Interviewer: The target is a P-II family nitrogen regulator from bacteria, one of a family of signalling proteins that help cells balance their nitrogen supply. The binder is a nanobody of 113 residues, and each chain is numbered straight through from its first residue.
Target sequence: MKEIIAYIKPHKLSDVTLALQKVEGLRGISVSEVKGFGRREGQEHACKIDSLLDFAPYARIEIFCNDDLADKLISIVNEVAYTGIRGDGKIYVLNVQQAIKIGKGAINA
Starting design: EVQLVESGGGVVQPGGSLRLSCVASRIIVSLNRMAWYRQTPGNQRDWLATILPDGFMFYADSVKGRFTVSRDNAKNTVYLQMNSLRPEDTALYYCRDSSNGYWGQGTLVTVSS

A model of the two together, with the target as the first chain:
Amino acid sequence: MKEIIAYIKPHKLSDVTLALQKVEGLRGISVSEVKGFGRREGQEHACKIDSLLDFAPYARIEIFCNDDLADKLISIVNEVAYTGIRGDGKIYVLNVQQAIKIGKGAINA
Amino acid sequence: EVQLVESGGGVVQPGGSLRLSCVASRIIVSLNRMAWYRQTPGNQRDWLATILPDGFMFYADSVKGRFTVSRDNAKNTVYLQMNSLRPEDTALYYCRDSSNGYWGQGTLVTVSS
């Protein structure tokens, strides 16, 4: 089982979620609104709190999926969220060591 | 050097059809994410359709049901079949190798009323 976490531009959220919902075998997605910042002032030697003032809004999408579905879902997010302009976002893919449904045993991947 | 060469653009009346072609060199279209985008002046490039190496295809809602992406592996070519064209489909159309980030030069489609 994989966990996919995507940070994308907020105006792309609808297109991405609609494309993801069409994938057979997708059980669900979670969406949240976040503000992120990058270290723009990495060249500054006396970095202070005010060097981190470049907060940008992102949509955060989280998906749990079977291993064989992960590449397809990653490809959809990557393609649909792309604008070619700075700040398109990032996708993180993690292995899920254990999934447990509350009141039941471990869920097979 | 990778090259993506689009063709098949032109002028068509509303409700008409066009088929765009993208011939690739120095990449294999069946091994890469291949996509179509379009751009109007002053705007970002809009994603339209993608075909994955396994043949899975997905579309922007604005073109779903009207446009179809496909490929011919023997010709190393990706196609965009565009049906029921509307004036708002007027744009410069780009082929993209999304796996490697390569773009074609584009082919112009004009849908005139």
How does this design sit on the target?

Designer: It sits across two helices of the target and the loop after the second. Nothing here has been tested at the bench: the structures are computed, and so are the verdicts on binding, which reflect how good each interface is predicted to be.

In the model, the target's Glu79 is the busiest point. The binder's Arg33 and Arg96 form salt bridges with it, while Thr50, Ser98 and Tyr37 hydrogen-bond to it. Nearby, Phe56 and Phe58 lie against the target's Ile76, and Phe58 also reaches Val80. Asp54 pairs with the target's Lys72, and Asp61 with its Lys22. Lys64 sits close to that same Lys22, a meeting of like charges. From the framework, Trp47 covers Glu79 and Val80, Gln44 touches Thr83 and Ile85, and Trp103 rests on Tyr82. This design is the first template.

Interviewer: Would it be possible to tell me how binding shifts, if at all, with methionine in place of Phe58?

Designer: It shifts downward, and the predicted drop is large. In the template, Phe58 lies in the second binding loop against the target's Ile76, Glu79 and Val80. With methionine, the model no longer places the binder reliably. Both side chains are nonpolar, so the contacts alone don't explain the size of the loss. The template keeps Phe58.

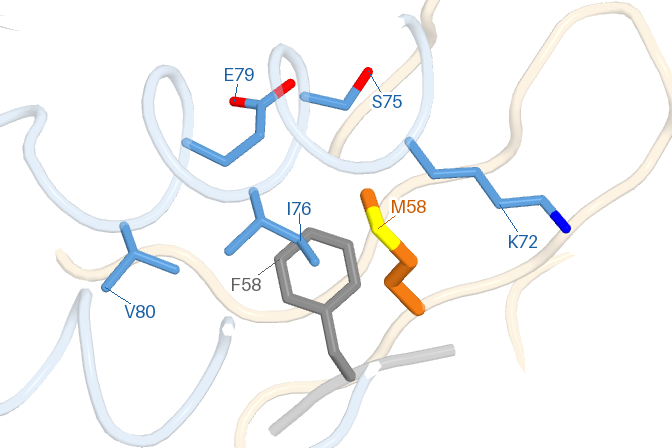
Close-up of methionine in place of Phe58, with the old side chain gray, the new one orange and the target's Lys72, Ser75, Ile76, Glu79 and Val80 blue. Only one of the repeated predictions is pictured each time, with dashes for its possible hydrogen bonds; some don't hold up in repeat predictions, and the text doesn't count them.

Interviewer: In the computational model, does pairing leucine in place of Thr50 with aspartate in place of Ser98 tighten or loosen the complex?

Designer: It loosens the complex severely, by prediction. Thr50 and Ser98 each hydrogen-bond to the target's Glu79, and no dependable arrangement replaces them. Leucine's side chain cannot hydrogen-bond, and aspartate brings a negative charge towards a negative residue, so either change could plausibly do harm. Tried together, they can't be told apart. The template is unchanged.

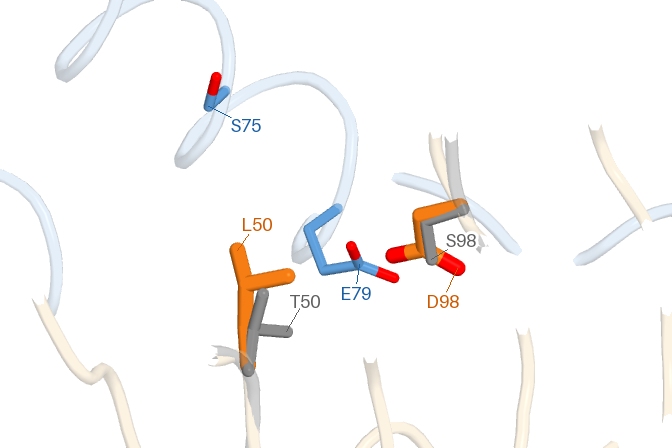
Close-up of leucine in place of Thr50 and aspartate in place of Ser98, laid onto the earlier design's pose, with the target's Ser75 and Glu79.

Interviewer: How do asparagine in place of Phe58 and alanine in place of Arg96, made together, alter the way the binder recognises the target?

Designer: Recognition worsens greatly in the prediction. Phe58 covers Ile76, Glu79 and Val80 on the target, while Arg96, in the third loop, pairs with Glu79 and lies on Tyr82. The new design has no trustworthy pose. Asparagine is polar where the neighbours include nonpolar residues, and alanine has no charge to offer Glu79; the blame may lie with either or both. Neither change is kept.

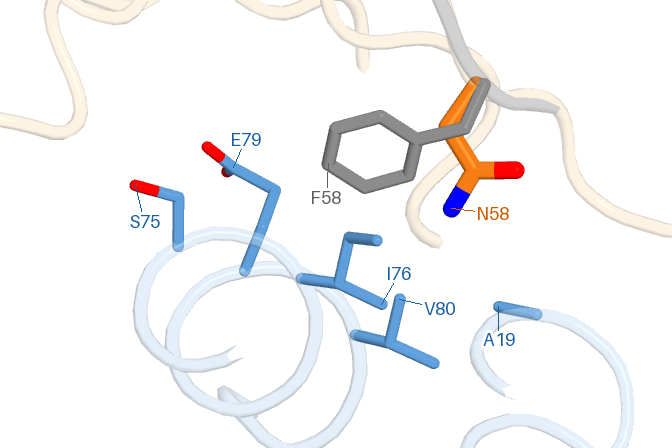
Close-up of asparagine in place of Phe58, laid onto the earlier design's pose, with the target's Ala19, Ser75, Ile76, Glu79 and Val80.

Interviewer: Is binding preserved when asparagine replaces both Arg33 and Phe58?

Designer: No, it's much reduced, according to the model. Arg33, in the first loop, loses its salt bridge with the target's Glu79, since asparagine is neutral, and Phe58 again gives up a large nonpolar surface. The predicted placement falls apart, but the pair doesn't show which loss matters more. The template still has Arg33 and Phe58.

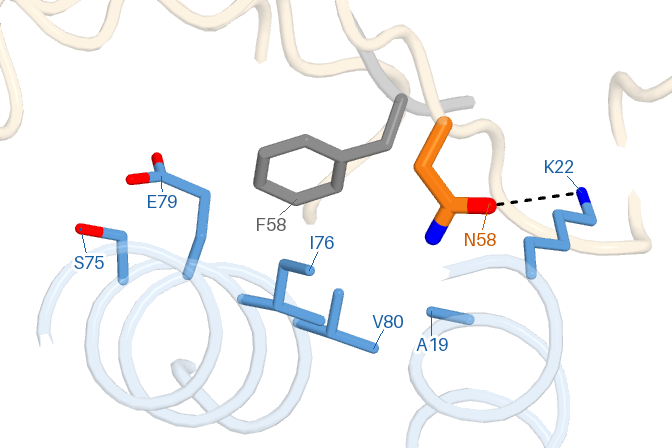
Close-up of asparagine in place of Phe58, with the target's Ala19, Lys22, Ser75, Ile76, Glu79 and Val80.

Interviewer: Could you give me your best estimate of whether histidine in place of Tyr59 strengthens, weakens or preserves binding?

Designer: Strengthens, by this estimate, and by a wide margin. Tyr59 makes only slight contact with the target's Lys22, and His59 only slight contact with Leu18, so the side chain itself explains little. The wider interface rearranges. Trp47 now reaches the target's Asp15, the backbone of Asp61 hydrogen-bonds to that residue, and Lys64 is no longer crowded against Lys22. Against that, Arg96 loses its salt bridge with Glu79 and Leu52 its contact with Ser75. Relief of the like-charge clash may help, though that is an inference. His59 joins the template.

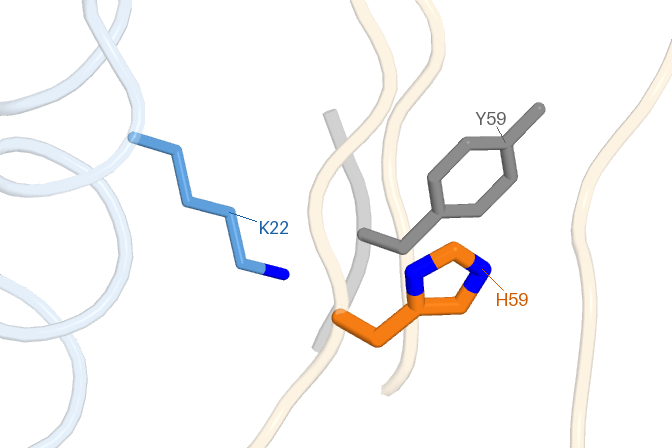
Close-up of histidine in place of Tyr59, with the target's Lys22.

Interviewer: With His59 in the template, how does binding shift, if at all, with methionine in place of Phe58?

Designer: It shifts upward, a plain predicted gain. Met58 keeps all the contacts Phe58 has in this template: Ala19, Ile76, Glu79 and Val80 on the target. Arg33 now also packs against Glu79. A flexible, nonpolar side chain evidently can serve here, yet the same change fares badly beside Tyr59. The inference is that its value depends on the surrounding pose. The template now carries His59 and Met58.

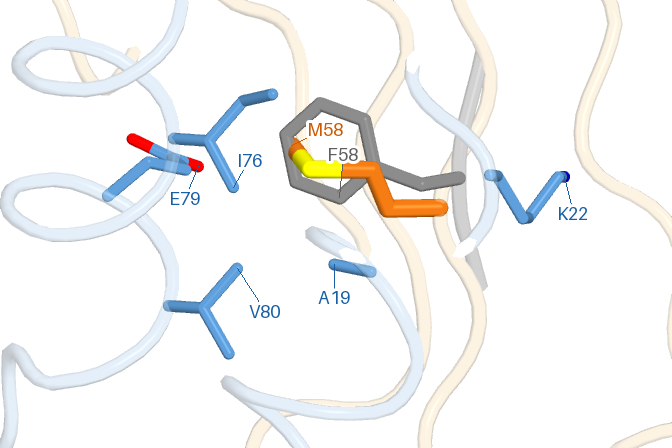
Close-up of methionine in place of Phe58, with the target's Ala19, Lys22, Ile76, Glu79 and Val80.

Interviewer: In the model, do arginine in place of Ala35 and alanine in place of Phe56 tighten or loosen the complex?

Designer: They loosen it drastically, by prediction. Ala35 only grazes the target's Glu79, but Phe56 is well buried in contacts with Lys22, Val23, Lys72 and Ile76. The model finds no convincing pose for the double change. Alanine is far smaller than phenylalanine, which may leave that area poorly filled, though the new arginine could equally be at fault. Both changes are dropped.

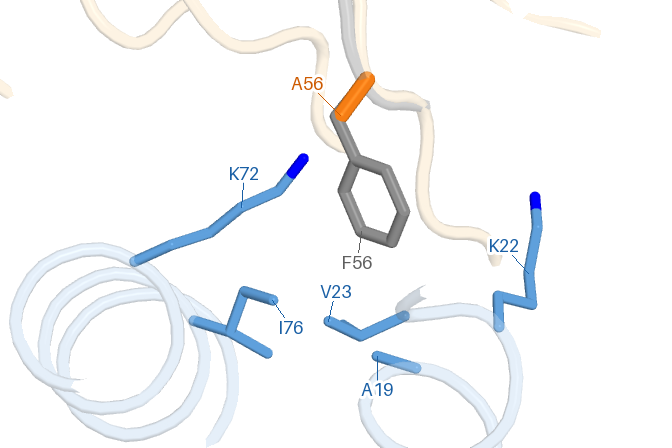
Close-up of alanine in place of Phe56, laid onto the earlier design's pose, with the target's Ala19, Lys22, Val23, Lys72 and Ile76.

Interviewer: How do glycine in place of Thr50 and serine in place of Asp54 alter recognition of the target?

Designer: Recognition worsens badly in the prediction. Thr50 hydrogen-bonds to the target's Glu79, and Asp54 forms a salt bridge with Lys72. Glycine has no side chain to make the first contact, and serine has no charge to make the second. The binder's position becomes uncertain, and the two effects remain tangled. The template holds on to Thr50 and Asp54.

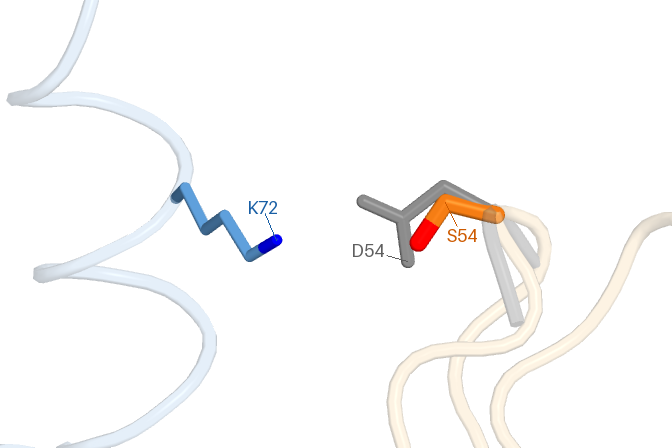
Close-up of serine in place of Asp54, laid onto the earlier design's pose, with the target's Lys72.

Interviewer: Is binding preserved with methionine in place of Leu52?

Designer: Yes, essentially preserved, as far as the model can tell. Leu52 has only a light touch on the target's Ile76, whereas Met52 settles against Ser75. One modest nonpolar contact seems to stand in for another. With no predicted gain, the template keeps Leu52.

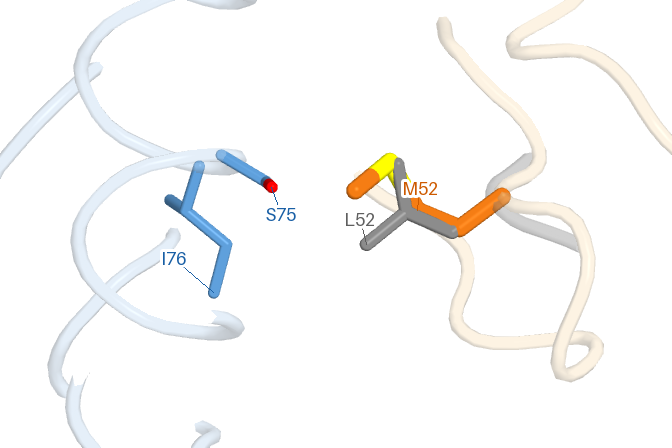
Close-up of methionine in place of Leu52, with the target's Ser75 and Ile76.

Interviewer: And your best estimate for valine in place of Leu52: does it strengthen, weaken or preserve binding?

Designer: Weakens, by this estimate, and heavily. Valine is nonpolar too, but shorter than leucine or methionine, so reach may matter at this position. That is a tentative reading, because Leu52's slight contact with the target's Ile76 hardly accounts for losing the whole predicted pose. Leu52 stays.

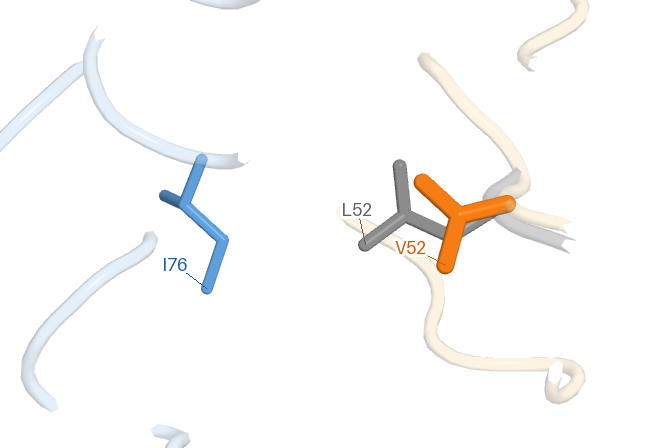
Close-up of valine in place of Leu52, laid onto the earlier design's pose, with the target's Ile76.

Interviewer: How does binding shift, if at all, with lysine in place of Arg96?

Designer: It doesn't shift appreciably in the prediction. Arg96 hydrogen-bonds to the target's Tyr82 and packs on it, while Lys96 makes only fleeting contact there. Since the positive charge is kept and the verdict holds, the closer contact with Tyr82 appears to contribute little. The template retains Arg96.

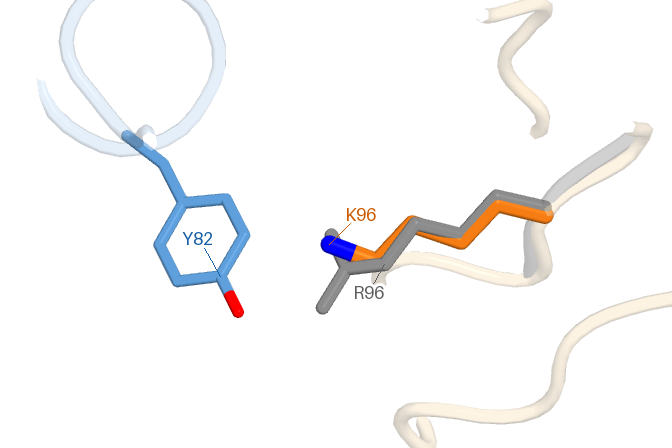
Close-up of lysine in place of Arg96, with the target's Tyr82.

Interviewer: Does isoleucine in place of Thr50 tighten or loosen the modelled complex?

Designer: It loosens the complex, with a large predicted loss. This time Thr50 changes alone. Isoleucine can still offer nonpolar bulk, but its side chain cannot hydrogen-bond to the target's Glu79, and the model loses confidence in the arrangement. The likely inference is that the polar contact matters here. Thr50 remains in the template.

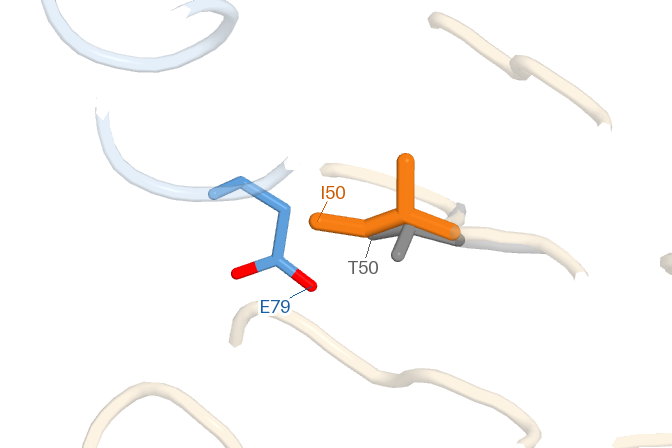
Close-up of isoleucine in place of Thr50, laid onto the earlier design's pose, with the target's Glu79.

Interviewer: How does putting valine at both Arg33 and Thr50 alter recognition?

Designer: Recognition worsens, by a large predicted margin, though here a pose can be read. Val33 just brushes the target's Ser75 and Glu79, with the salt bridge gone, and Val50 touches Glu79 without the hydrogen bond. Tyr37 gains hydrogen bonds to Glu79 and a contact with Tyr82, but Trp47 loses Asp15 and Phe56 loses Lys22 and Val23. Trading polar side chains for nonpolar ones probably costs something at Glu79; which valine costs more is unresolved. The template stands.

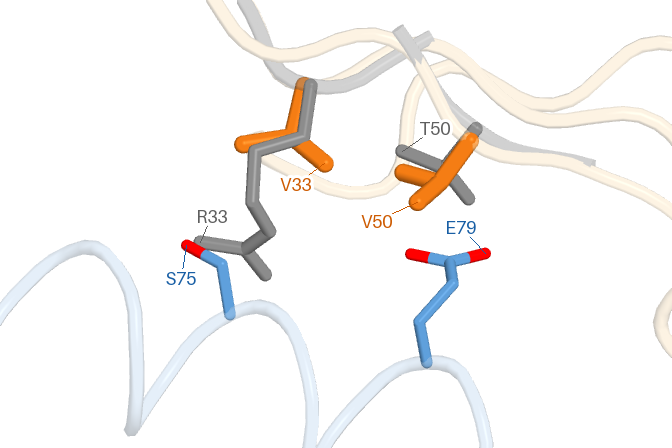
Close-up of valine in place of Arg33 and Thr50, with the old binder laid onto the new pose and the target's Ser75 and Glu79.

Interviewer: Is binding preserved with asparagine in place of Asp54?

Designer: No, it's sharply reduced in the model. Asparagine is close to aspartate in size but carries no charge, so it cannot form the salt bridge with the target's Lys72. As a single change, it points to the negative charge as the important feature, by inference. Asp54 is retained.

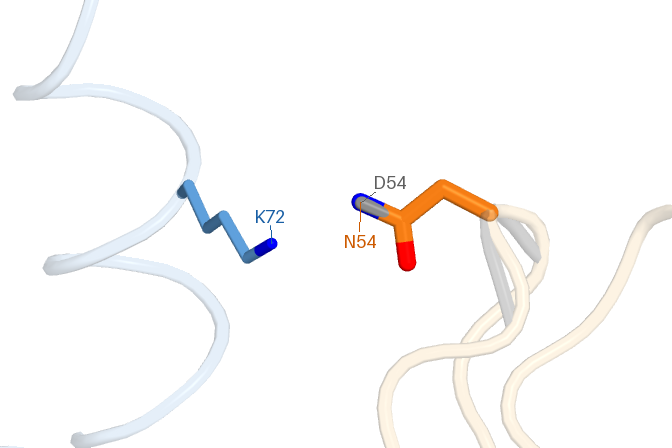
Close-up of asparagine in place of Asp54, laid onto the earlier design's pose, with the target's Lys72.

Interviewer: What is your best estimate for leucine in place of Phe56: stronger, weaker or preserved?

Designer: Weaker, by this estimate, and far weaker. Phe56 spreads over the target's Lys22, Val23, Lys72 and Ile76. Leucine is nonpolar as well but lacks the aromatic ring, which may be what this patch needs. No secure pose emerges, and Phe56 stays in place.

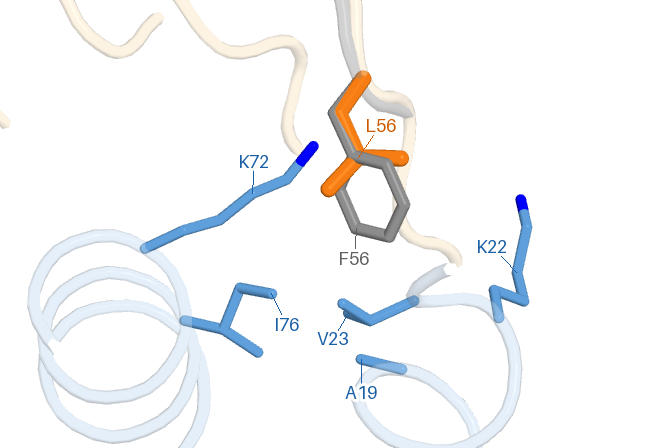
Close-up of leucine in place of Phe56, laid onto the earlier design's pose, with the target's Ala19, Lys22, Val23, Lys72 and Ile76.

Interviewer: How does binding shift with valine in place of Thr50 and asparagine in place of Phe56?

Designer: It shifts downward, again by a great deal in the prediction. Valine gives up the hydrogen bond to the target's Glu79, and asparagine swaps an aromatic side chain for a small polar one beside Val23 and Ile76. Either could unsettle the complex, and this design doesn't separate them. The template is as before.

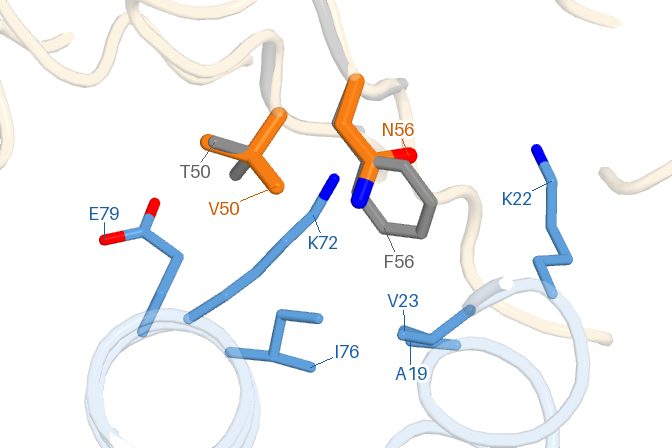
Close-up of asparagine in place of Phe56 and valine in place of Thr50, laid onto the earlier design's pose, with the target's Ala19, Lys22, Val23, Lys72, Ile76 and Glu79.

Interviewer: Taken alone, does asparagine in place of Phe56 tighten or loosen the complex?

Designer: It loosens it markedly, according to the model. Thr50 is intact here, so this change is enough by itself to spoil the predicted interface. Asparagine's polarity and lack of a ring probably suit the target's Val23 and Ile76 poorly. Phe56 is kept.

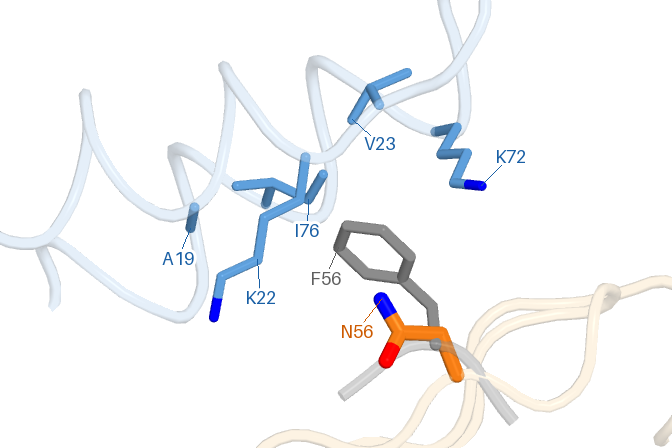
Close-up of asparagine in place of Phe56, with the target's Ala19, Lys22, Val23, Lys72 and Ile76.

Interviewer: How does tyrosine in place of Phe56 alter recognition?

Designer: Recognition worsens, with another large predicted fall. Tyrosine keeps the ring and adds a hydroxyl group, so aromaticity alone isn't sufficient. Perhaps the extra polar group is poorly tolerated among the contacts with the target's Lys22, Val23, Lys72 and Ile76, but the absence of a firm pose leaves that open. The template keeps phenylalanine.

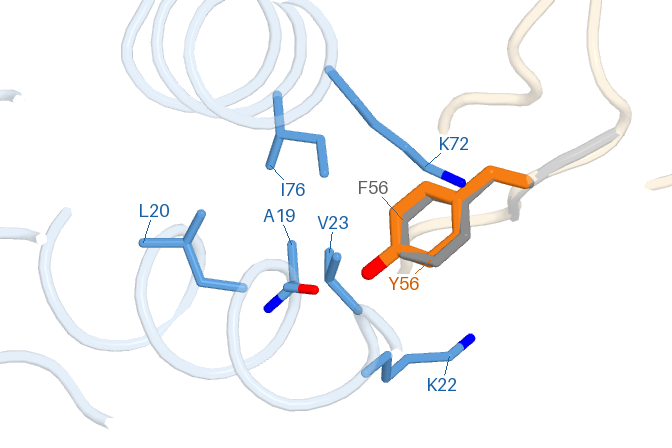
Close-up of tyrosine in place of Phe56, laid onto the earlier design's pose, with the target's Ala19, Leu20, Lys22, Val23, Lys72 and Ile76.

Interviewer: Is binding preserved with leucine in place of Arg33 and glutamate in place of Met57?

Designer: Preserved and improved, a plain gain by prediction. Leu33 gives up the salt bridge with the target's Glu79 but still packs on it. Position 57 keeps its backbone hydrogen bond to the target's Lys22, and Leu52 gains a contact with Lys72. Glutamate's negative charge plausibly suits the neighbourhood of Lys22, but the two changes come together, so neither can claim the credit. Both enter the template.

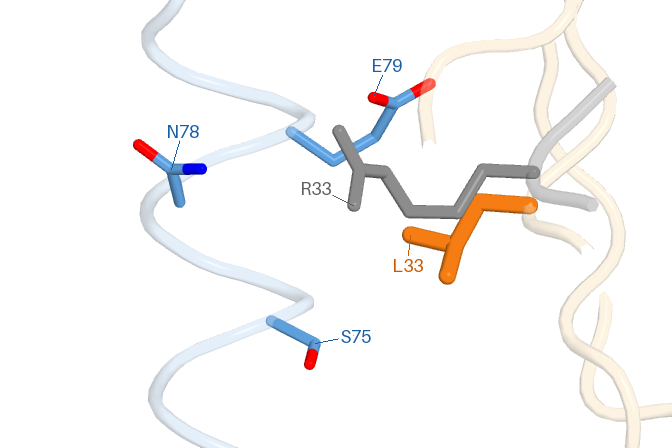
Close-up of leucine in place of Arg33, with the target's Ser75, Asn78 and Glu79.

Interviewer: So which design ends up ahead, and what does this target want from a binder?

Designer: The best is the last template, with Leu33, Glu57, Met58 and His59. It is predicted to be far better than the starting design, with a confident modelled interface.
Final design: EVQLVESGGGVVQPGGSLRLSCVASRIIVSLNLMAWYRQTPGNQRDWLATILPDGFEMHADSVKGRFTVSRDNAKNTVYLQMNSLRPEDTALYYCRDSSNGYWGQGTLVTVSS

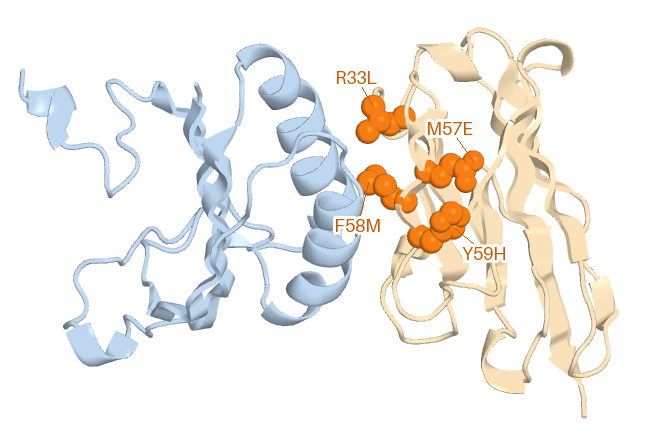
The whole final complex, with the target pale blue, the binder pale orange and the side chains that differ from the start shown as orange spheres.

Interviewer: What should a reader carry away, position by position?

Designer: The predictions favor holding three positions in the second loop. Position 56 wants phenylalanine over the target's Lys22, Val23, Lys72 and Ile76; leucine, asparagine and tyrosine each fail there alone. Position 54 wants a negative charge facing Lys72, since neutral asparagine fails. Position 50 wants threonine, which both packs on Glu79 and hydrogen-bonds to it; isoleucine fails alone, and leucine, valine and glycine fail only in company.

Other positions give more room. At 52, leucine and methionine are predicted equals, while valine is to be avoided. At 58, methionine is favored once His59 is present, but not beside Tyr59; asparagine appears only in failed pairs. His59 brings a large predicted gain that its own contacts don't explain. At 96, lysine does as well as arginine, and alanine is untested alone.

Position 33 remains in doubt. Leucine is acceptable alongside Glu57, so the salt bridge to Glu79 isn't indispensable, yet valine and asparagine occur only in failing pairs. Ser98 still hydrogen-bonds to Glu79, and aspartate there is suspect but not isolated. Overall, the predictions favor a phenylalanine at 56, a negative charge for Lys72 and a hydrogen-bonding side chain for Glu79, and they caution against judging any change apart from the design that carries it.